# Substitutions in a minibinder against a hemerythrin family protein

The starting design was a 64-residue minibinder that laid two helices against a mostly helical face of a hemerythrin family protein from Eubacteriales. All structures and binding effects described here were predicted from computer models, not measured.

Target sequence, possibly one domain of the protein: MDKIFPWEPMLETGIDVVDRQHMEFLKHLNLFILRVKGGQESSAQAALEELDYLRYYIQLHFSTEEGYMVQSDDRQYREHQAEHKHLAFQVKALSSKIHEDSSQEEIQELFELLNQWVKDHILTWDLQFSVRYRTWAAERKKQG

Starting design: MRRSERERKRLLREAREEFRRLEARYRYYFERLARGDDEPDDRAIIERLAEELSKVAKRIWDLA

Computed backbone of the complex, before any changes:
Amino acid sequence: MDKIFPWEPMLETGIDVVDRQHMEFLKHLNLFILRVKGGQESSAQAALEELDYLRYYIQLHFSTEEGYMVQSDDRQYREHQAEHKHLAFQVKALSSKIHEDSSQEEIQELFELLNQWVKDHILTWDLQFSVRYRTWAAERKKQG
Amino acid sequence: MRRSERERKRLLREAREEFRRLEARYRYYFERLARGDDEPDDRAIIERLAEELSKVAKRIWDLA
């Protein structure tokens, strides 16, 4: 995996703050890819910095989405929250494993996590939640 | 390998076209709902289209 990922319409949830947070996630993913591609000595440092960002991102972003789910009484709130807990656990596990002398194989595990995060969480759980949320919001506008 | 890359580009183009068609259908039903012209089944249709959009988006992600 050595290419960057531009922001594309398929990533858009239509919820402004969620889209801004996803854009930031993608920006950091692309910076990580570029630093790993650019040199061996910077790869472990790039991974450590990405992990620092992810710990911050988890706190901000998951509470943001869960707030919207609570507001709209989303029928998959508990399952989506479980997905968030699973991702947070994976970040914690990699943070304990990766250090300044980490191998390329360990750094590749972070790549794989981030790839699956976009594919299996953002494009699946987040997209489908956003459709339910926007449908709920549109129905409330009709009534009000 | 060059054949592989051509095939990937073709599949990517087709997936992006399919995404656009699904998105247009989603927008049609969503806008119907938003203006009050919806039928009882439209909510289920909207959610089914969201599932299809997710499947195609994952394919685009893998191919891009």

On the binder's first helix, R16 paired with target E8, while F19, Y26, F30 and L33 ran from target M10 past V131 to E139. On the second helix, S54 hydrogen-bonded to target Q128 and the L123 backbone, and W61 sat among target F5, M10, V118, K119 and L123. Binder D38, R43, E47 and D62 added salt bridges.

Mutant 1. With L to I at position 33, predicted affinity for the target increased. Isoleucine kept leucine's contacts with target T135 and E139, but a backbone hydrogen bond to target K142 disappeared, as did binder R43's contact with T135. These contacts did not explain the gain. This mutant became the working design.

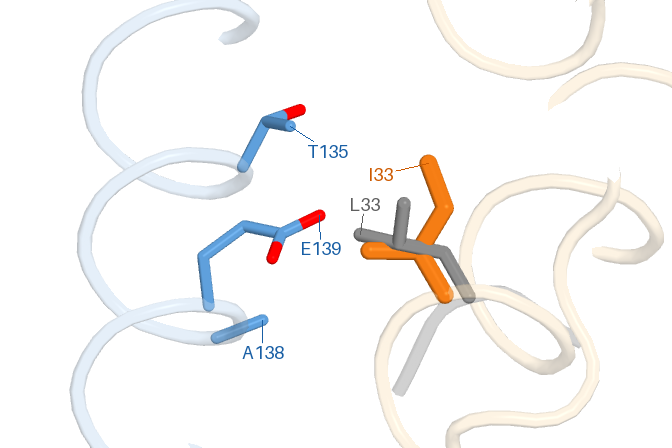
L to I at position 33, with the old side chain gray, the new one orange, and target T135, A138 and E139 blue. The close-ups each come from a single predicted structure, whose polar contacts are dashed; the text counts only contacts that most of the models share.

Mutant 2. With E to D at position 47 and W to H at position 61, the mutant was predicted to bind far worse than the working design. E47 had rested against target R132, and W61 had filled a largely hydrophobic pocket while hydrogen-bonding to target N115. No reliable placement emerged, perhaps because histidine underfilled that pocket, though neither substitution was isolated here.

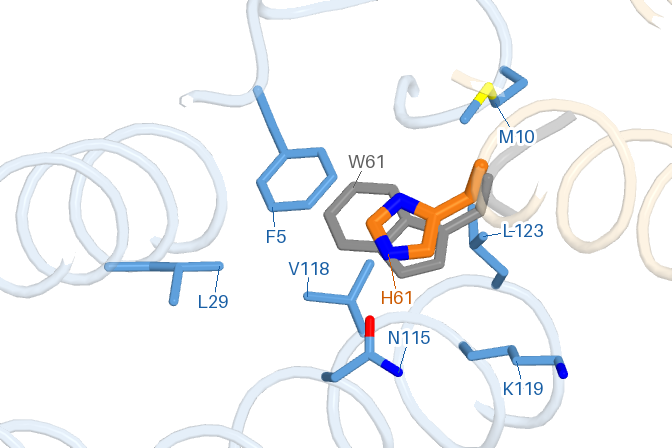
W to H at position 61, overlaid on the earlier pose near target F5, M10, N115 and L123.

Mutant 3. Combining A to L at position 34, I to Y at position 46 and D to Y at position 62 was a large step backward in predicted binding. A34 had only grazed target A138 and K142, and I46 target V131 and T135, while D62 had paired with target K119. The mutant's placement was uncertain, leaving added bulk and lost charge as possible causes.

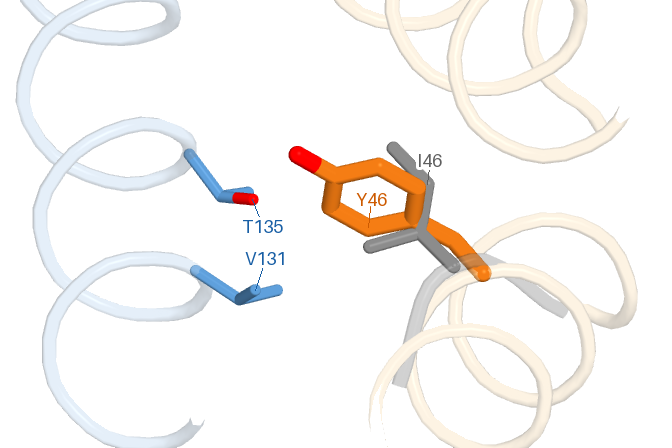
I to Y at position 46, with target V131 and T135.

Mutant 4. After F to Y at position 30, I to R at position 33 and W to Y at position 61, the modelled hold on the target was far looser. F30 had lain against target R134 and A138, I33 against T135 and E139, and W61 in its pocket. Making these side chains more polar may have spoiled their packing, but there was no dependable structure to inspect.

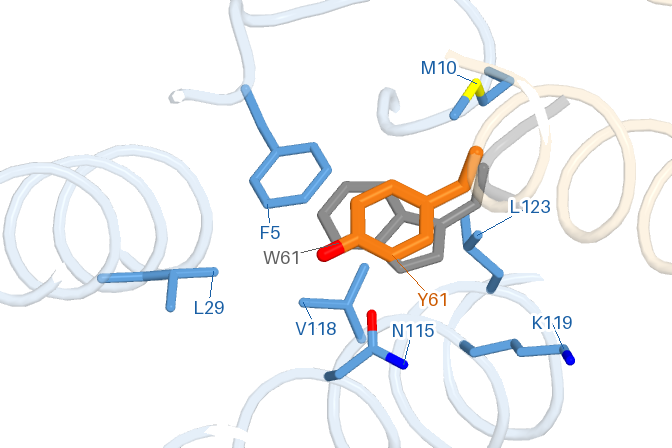
W to Y at position 61, overlaid on the earlier pose near target F5, M10, V118 and L123.

Mutant 5. For S to V at position 54, the computed change in binding was a decrease. Valine traded serine's hydrogen bonds for contact with target T124, L127 and Q128. Binder K58 gained polar bonds to target D120 and T124, while binder Y26 lost one to target R134. In this background, the gains apparently did not repay the losses, and serine stayed.

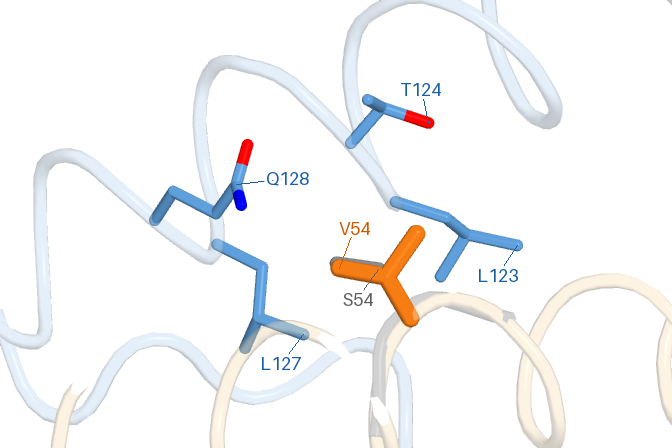
S to V at position 54, with target L123, T124, L127 and Q128.

Mutant 6. With I to W at position 33, the predicted strength of binding shrank sharply. Tryptophan kept target T135 and E139, reached A138 and made a backbone hydrogen bond to K142. However, binder F30 left A138, binder R43 lost its salt bridge to E139, and binder W61 lost target L29. The large ring probably made room for itself at the expense of other contacts.

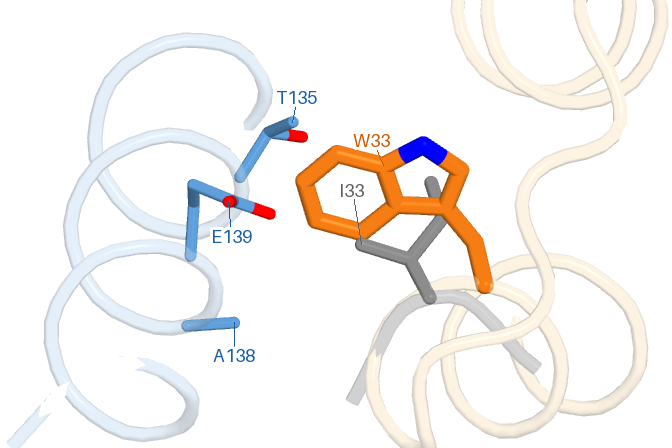
I to W at position 33, with target T135, A138 and E139.

Mutant 7. With R to Y at position 16, A to E at position 34 and A to V at position 57, predicted affinity decreased. Y16 gave up the salt bridge to target E8 and merely brushed M10, while E34 hardly reached target A138. V57 kept alanine's contacts with target M10 and L123, but binder W61 lost M10 and L29. Either the missing charge pair or crowding beside the tryptophan could have contributed.

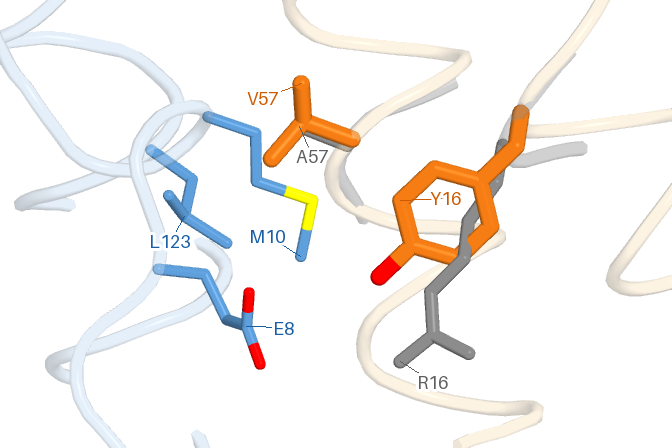
A to V at position 57 and R to Y at position 16, with target E8, M10 and L123.

Mutant 8. Carrying I to M at position 33 and S to F at position 54, this mutant was expected to bind far worse than the working design. M33 only skimmed the surface isoleucine had occupied, and F54 replaced hydrogen bonds with packing against target L127, Q128 and V131. The binder shifted, possibly pushed by the ring, and its Y26, F30 and A57 lost target V131, A138 and L123, respectively.

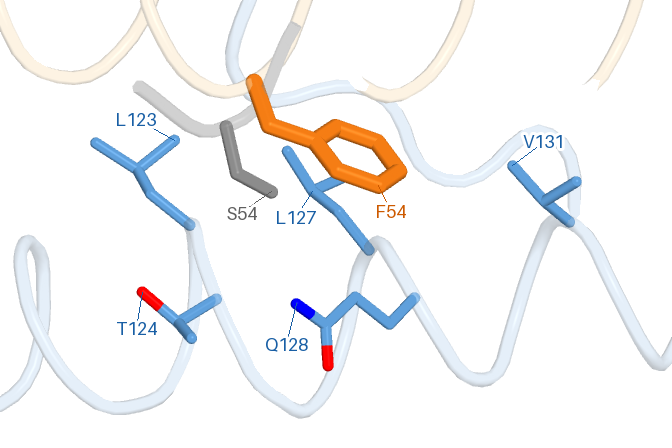
S to F at position 54, with target L123, L127, Q128 and V131.

Mutant 9. Together, F to Q at position 30, E to D at position 47 and K to Q at position 58 improved predicted binding. Q30 stayed against target R134 and added hydrogen bonds to T135 and the V131 backbone, which a phenyl ring cannot supply. D47 exchanged contact with target R132 for a salt bridge to R75. Q58, where lysine had leaned on target K119 and L123, hydrogen-bonded to T124 and the K119 backbone. Better polar matching plausibly helped, though no single substitution could be credited, and all three entered the working design.

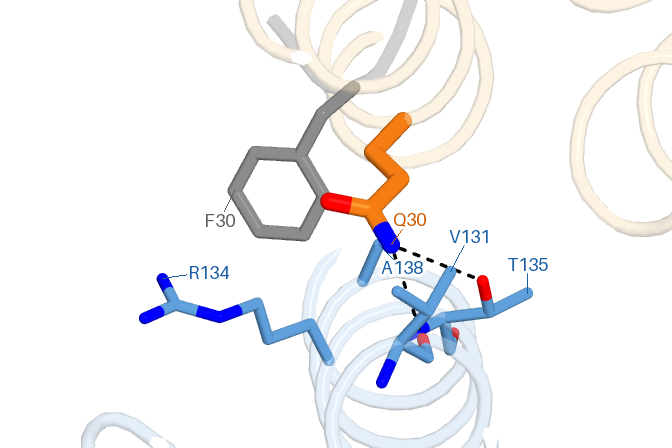
F to Q at position 30, with target V131, R134, T135 and A138.

Mutant 10. With Q to Y at position 30 and A to W at position 57, the predicted hold was much looser than the working design's. No trustworthy pose was found. The amide that had bonded to target V131 and T135 was gone, and tryptophan may have overfilled alanine's space against target M10 and L123.

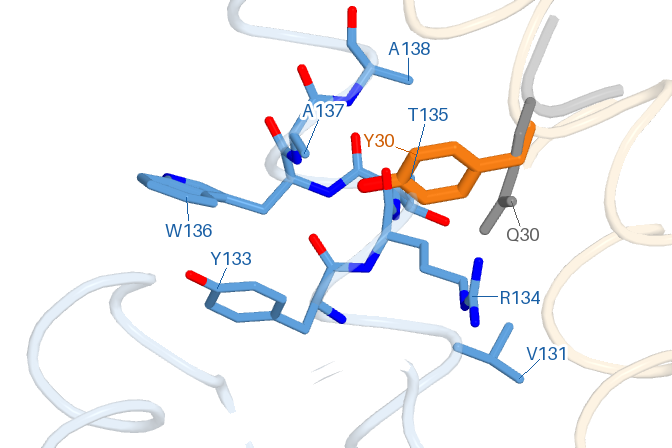
Q to Y at position 30, overlaid on the earlier pose near target V131, R134, T135 and A138.

Mutant 11. For D to Y at position 47 with A to F at position 50, the computed change in binding was a large decrease. D47 had paired with target R75, and A50 had sat against V131. The binder relocated, putting Y47 on target M23 and F50 among target W7, M23, L26 and K27. The original interface probably could not accommodate both rings.

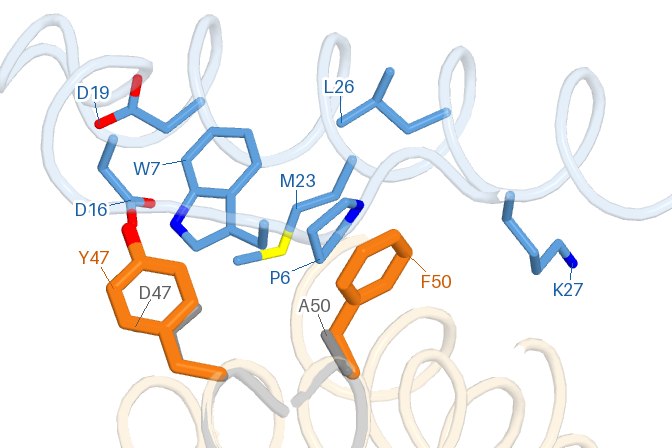
A to F at position 50 and D to Y at position 47, with the old binder overlaid on the new pose near target W7, M23, L26 and K27.

Mutant 12. With I to L at position 33, the expected strength of binding shrank. Isoleucine had by now settled against target A138 and E139, whereas leucine made only glancing contact with T135, E139 and K142. This agreed with the first mutant and suggested that branching close to the backbone suited the site.

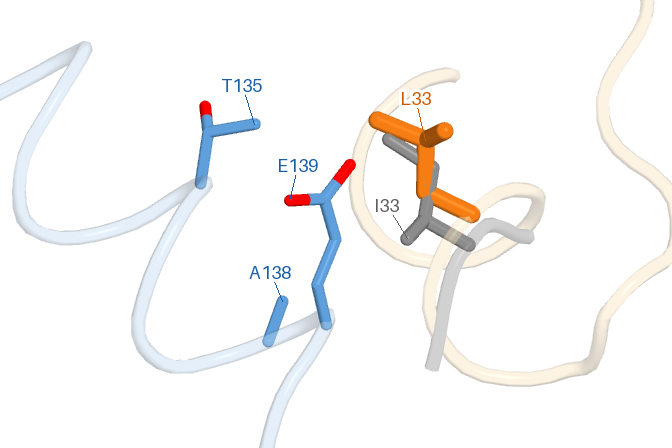
I to L at position 33, with target T135, A138 and E139.

Mutant 13. After R to D at position 8 and F to Y at position 19, predicted affinity was roughly maintained. D8 removed a positive charge near target K3 but found no lasting partner, and Y19 lay on target M10 as phenylalanine had. Neither substitution was carried forward.

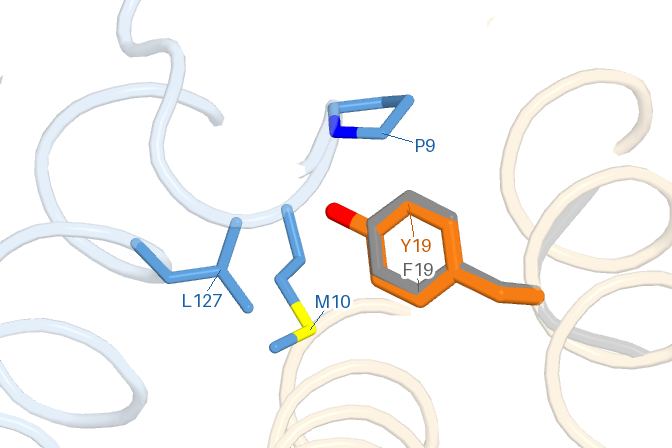
F to Y at position 19, with target P9, M10 and L127.

Mutant 14. With S to V at position 54 and A to L at position 64, the mutant was predicted to bind better than the working design. V54 again gave up hydrogen bonds, resting against target T124 and Q128. L64 kept the backbone hydrogen bond to target K3 and extended onto F5, P6 and E8. Since valine alone had hurt earlier, leucine was a tempting explanation, but nearby binder position 58 had also changed since then, so the credit remained unresolved. Both substitutions were kept.

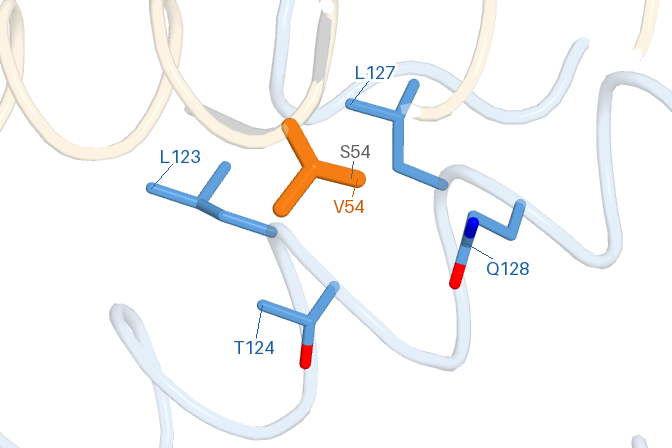
S to V at position 54, with target L123, T124, L127 and Q128.

Mutant 15. Combining R to E at position 27, I to L at position 33 and D to Q at position 62 was a step backward in modelled binding. E27 turned a like-charge approach to target R134 into a salt bridge, but Q62 lost the bridge to target K119. L33 touched target T135 instead of E139, binder Q30 lost its bond to target V131, and binder A34 left target A138. These losses apparently outweighed the new charge pair.

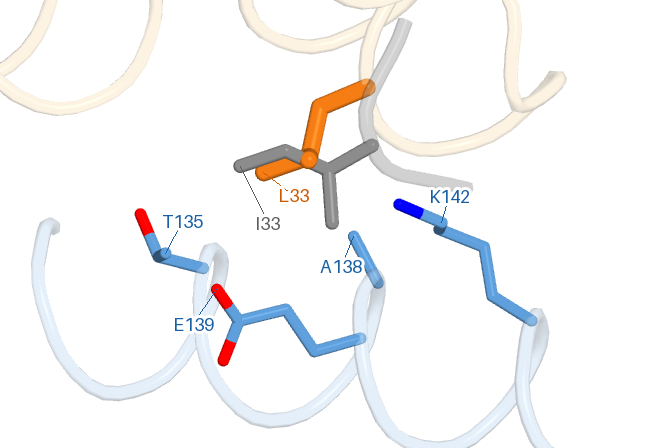
I to L at position 33, with target T135, A138, E139 and K142.

Mutant 16. With W to H at position 61 alone, the computed hold on the target was far looser. Histidine preserved the hydrogen bond to target N115 and contact with F5, V118, K119 and L123, but no longer reached M10 or L29. Binder L64 also came away from F5. Tryptophan's broad hydrophobic surface therefore seemed to provide something the hydrogen bond could not.

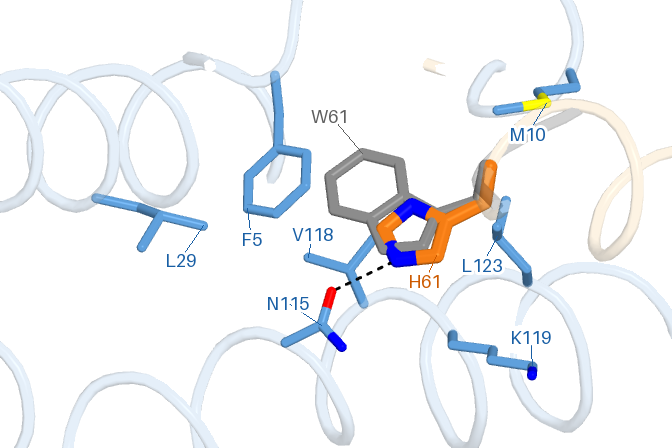
W to H at position 61, with target F5, M10, L29, N115 and L123.

Mutant 17. For I to H at position 33 with W to M at position 61, the predicted change in binding was a steep decrease. The binder adopted another pose, with H33 hydrogen-bonding to target R78 and M61 lying on target R20 and Q21. Replacing both the isoleucine at target A138 and the pocket-filling tryptophan probably left too little to secure the original placement.

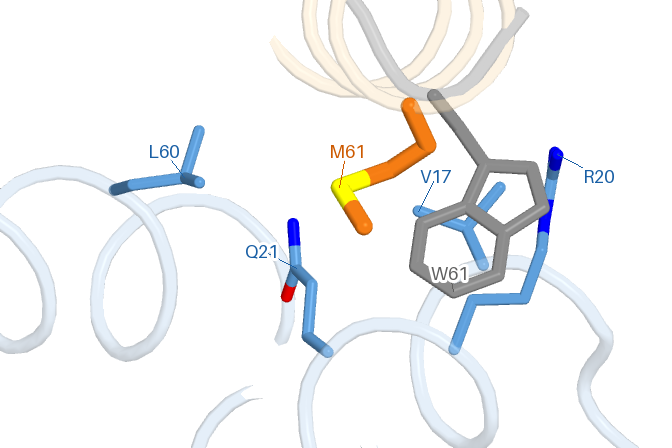
W to M at position 61, with the old binder overlaid on the new pose near target V17, R20, Q21 and L60.

Mutant 18. With Q to L at position 30, V to R at position 54 and Q to R at position 58, the modelled strength of binding shrank. L30 touched target R134, T135 and A138 without glutamine's hydrogen bonds, and R54 kept target T124 but lost Q128. R58 formed a salt bridge with target D120, yet brought positive charge close to K119. Lost hydrogen bonds and repulsion may have outweighed that attraction.

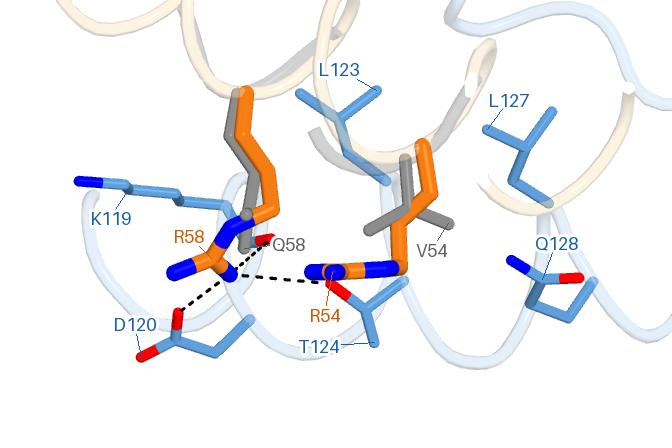
Q to R at position 58 and V to R at position 54, with target K119, D120, T124 and Q128.

The best design overall was mutant 14, which differed from the start by Q30, I33, D47, V54, Q58 and L64. Its interface was modelled with confidence, and it was predicted to bind far better than the starting design.

Final design: MRRSERERKRLLREAREEFRRLEARYRYYQERIARGDDEPDDRAIIDRLAEELVKVAQRIWDLL

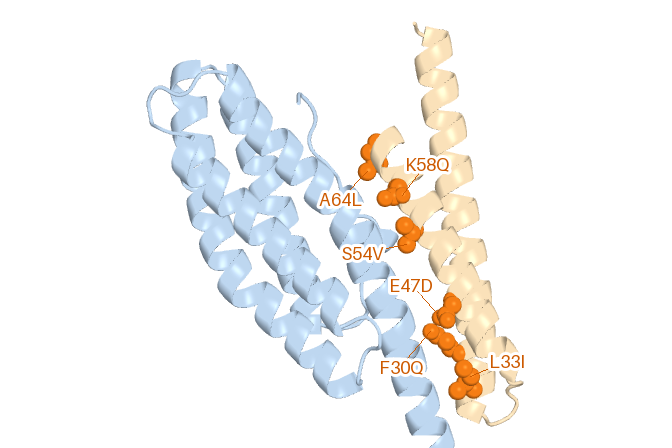
The final complex, with the target pale blue, the binder pale orange, and side chains that differ from the start as orange spheres.

Against this target, the predictions most clearly favored tryptophan at binder position 61, filling the pocket around target M10 and L29, and isoleucine at 33, beside target A138 and E139. In combination, they favored hydrogen-bonding glutamines at 30 and 58 with aspartate at 47 facing target R75. Valine at 54 was favored only later, alongside a leucine at 64 that reached target F5 and P6. Less directly, they supported keeping the salt bridges of binder R16 and D62 and the small alanines at 50 and 57. They disfavored shrinking position 61, placing tryptophan at 33, and combinations that put aromatic rings at 50, 54 or 57.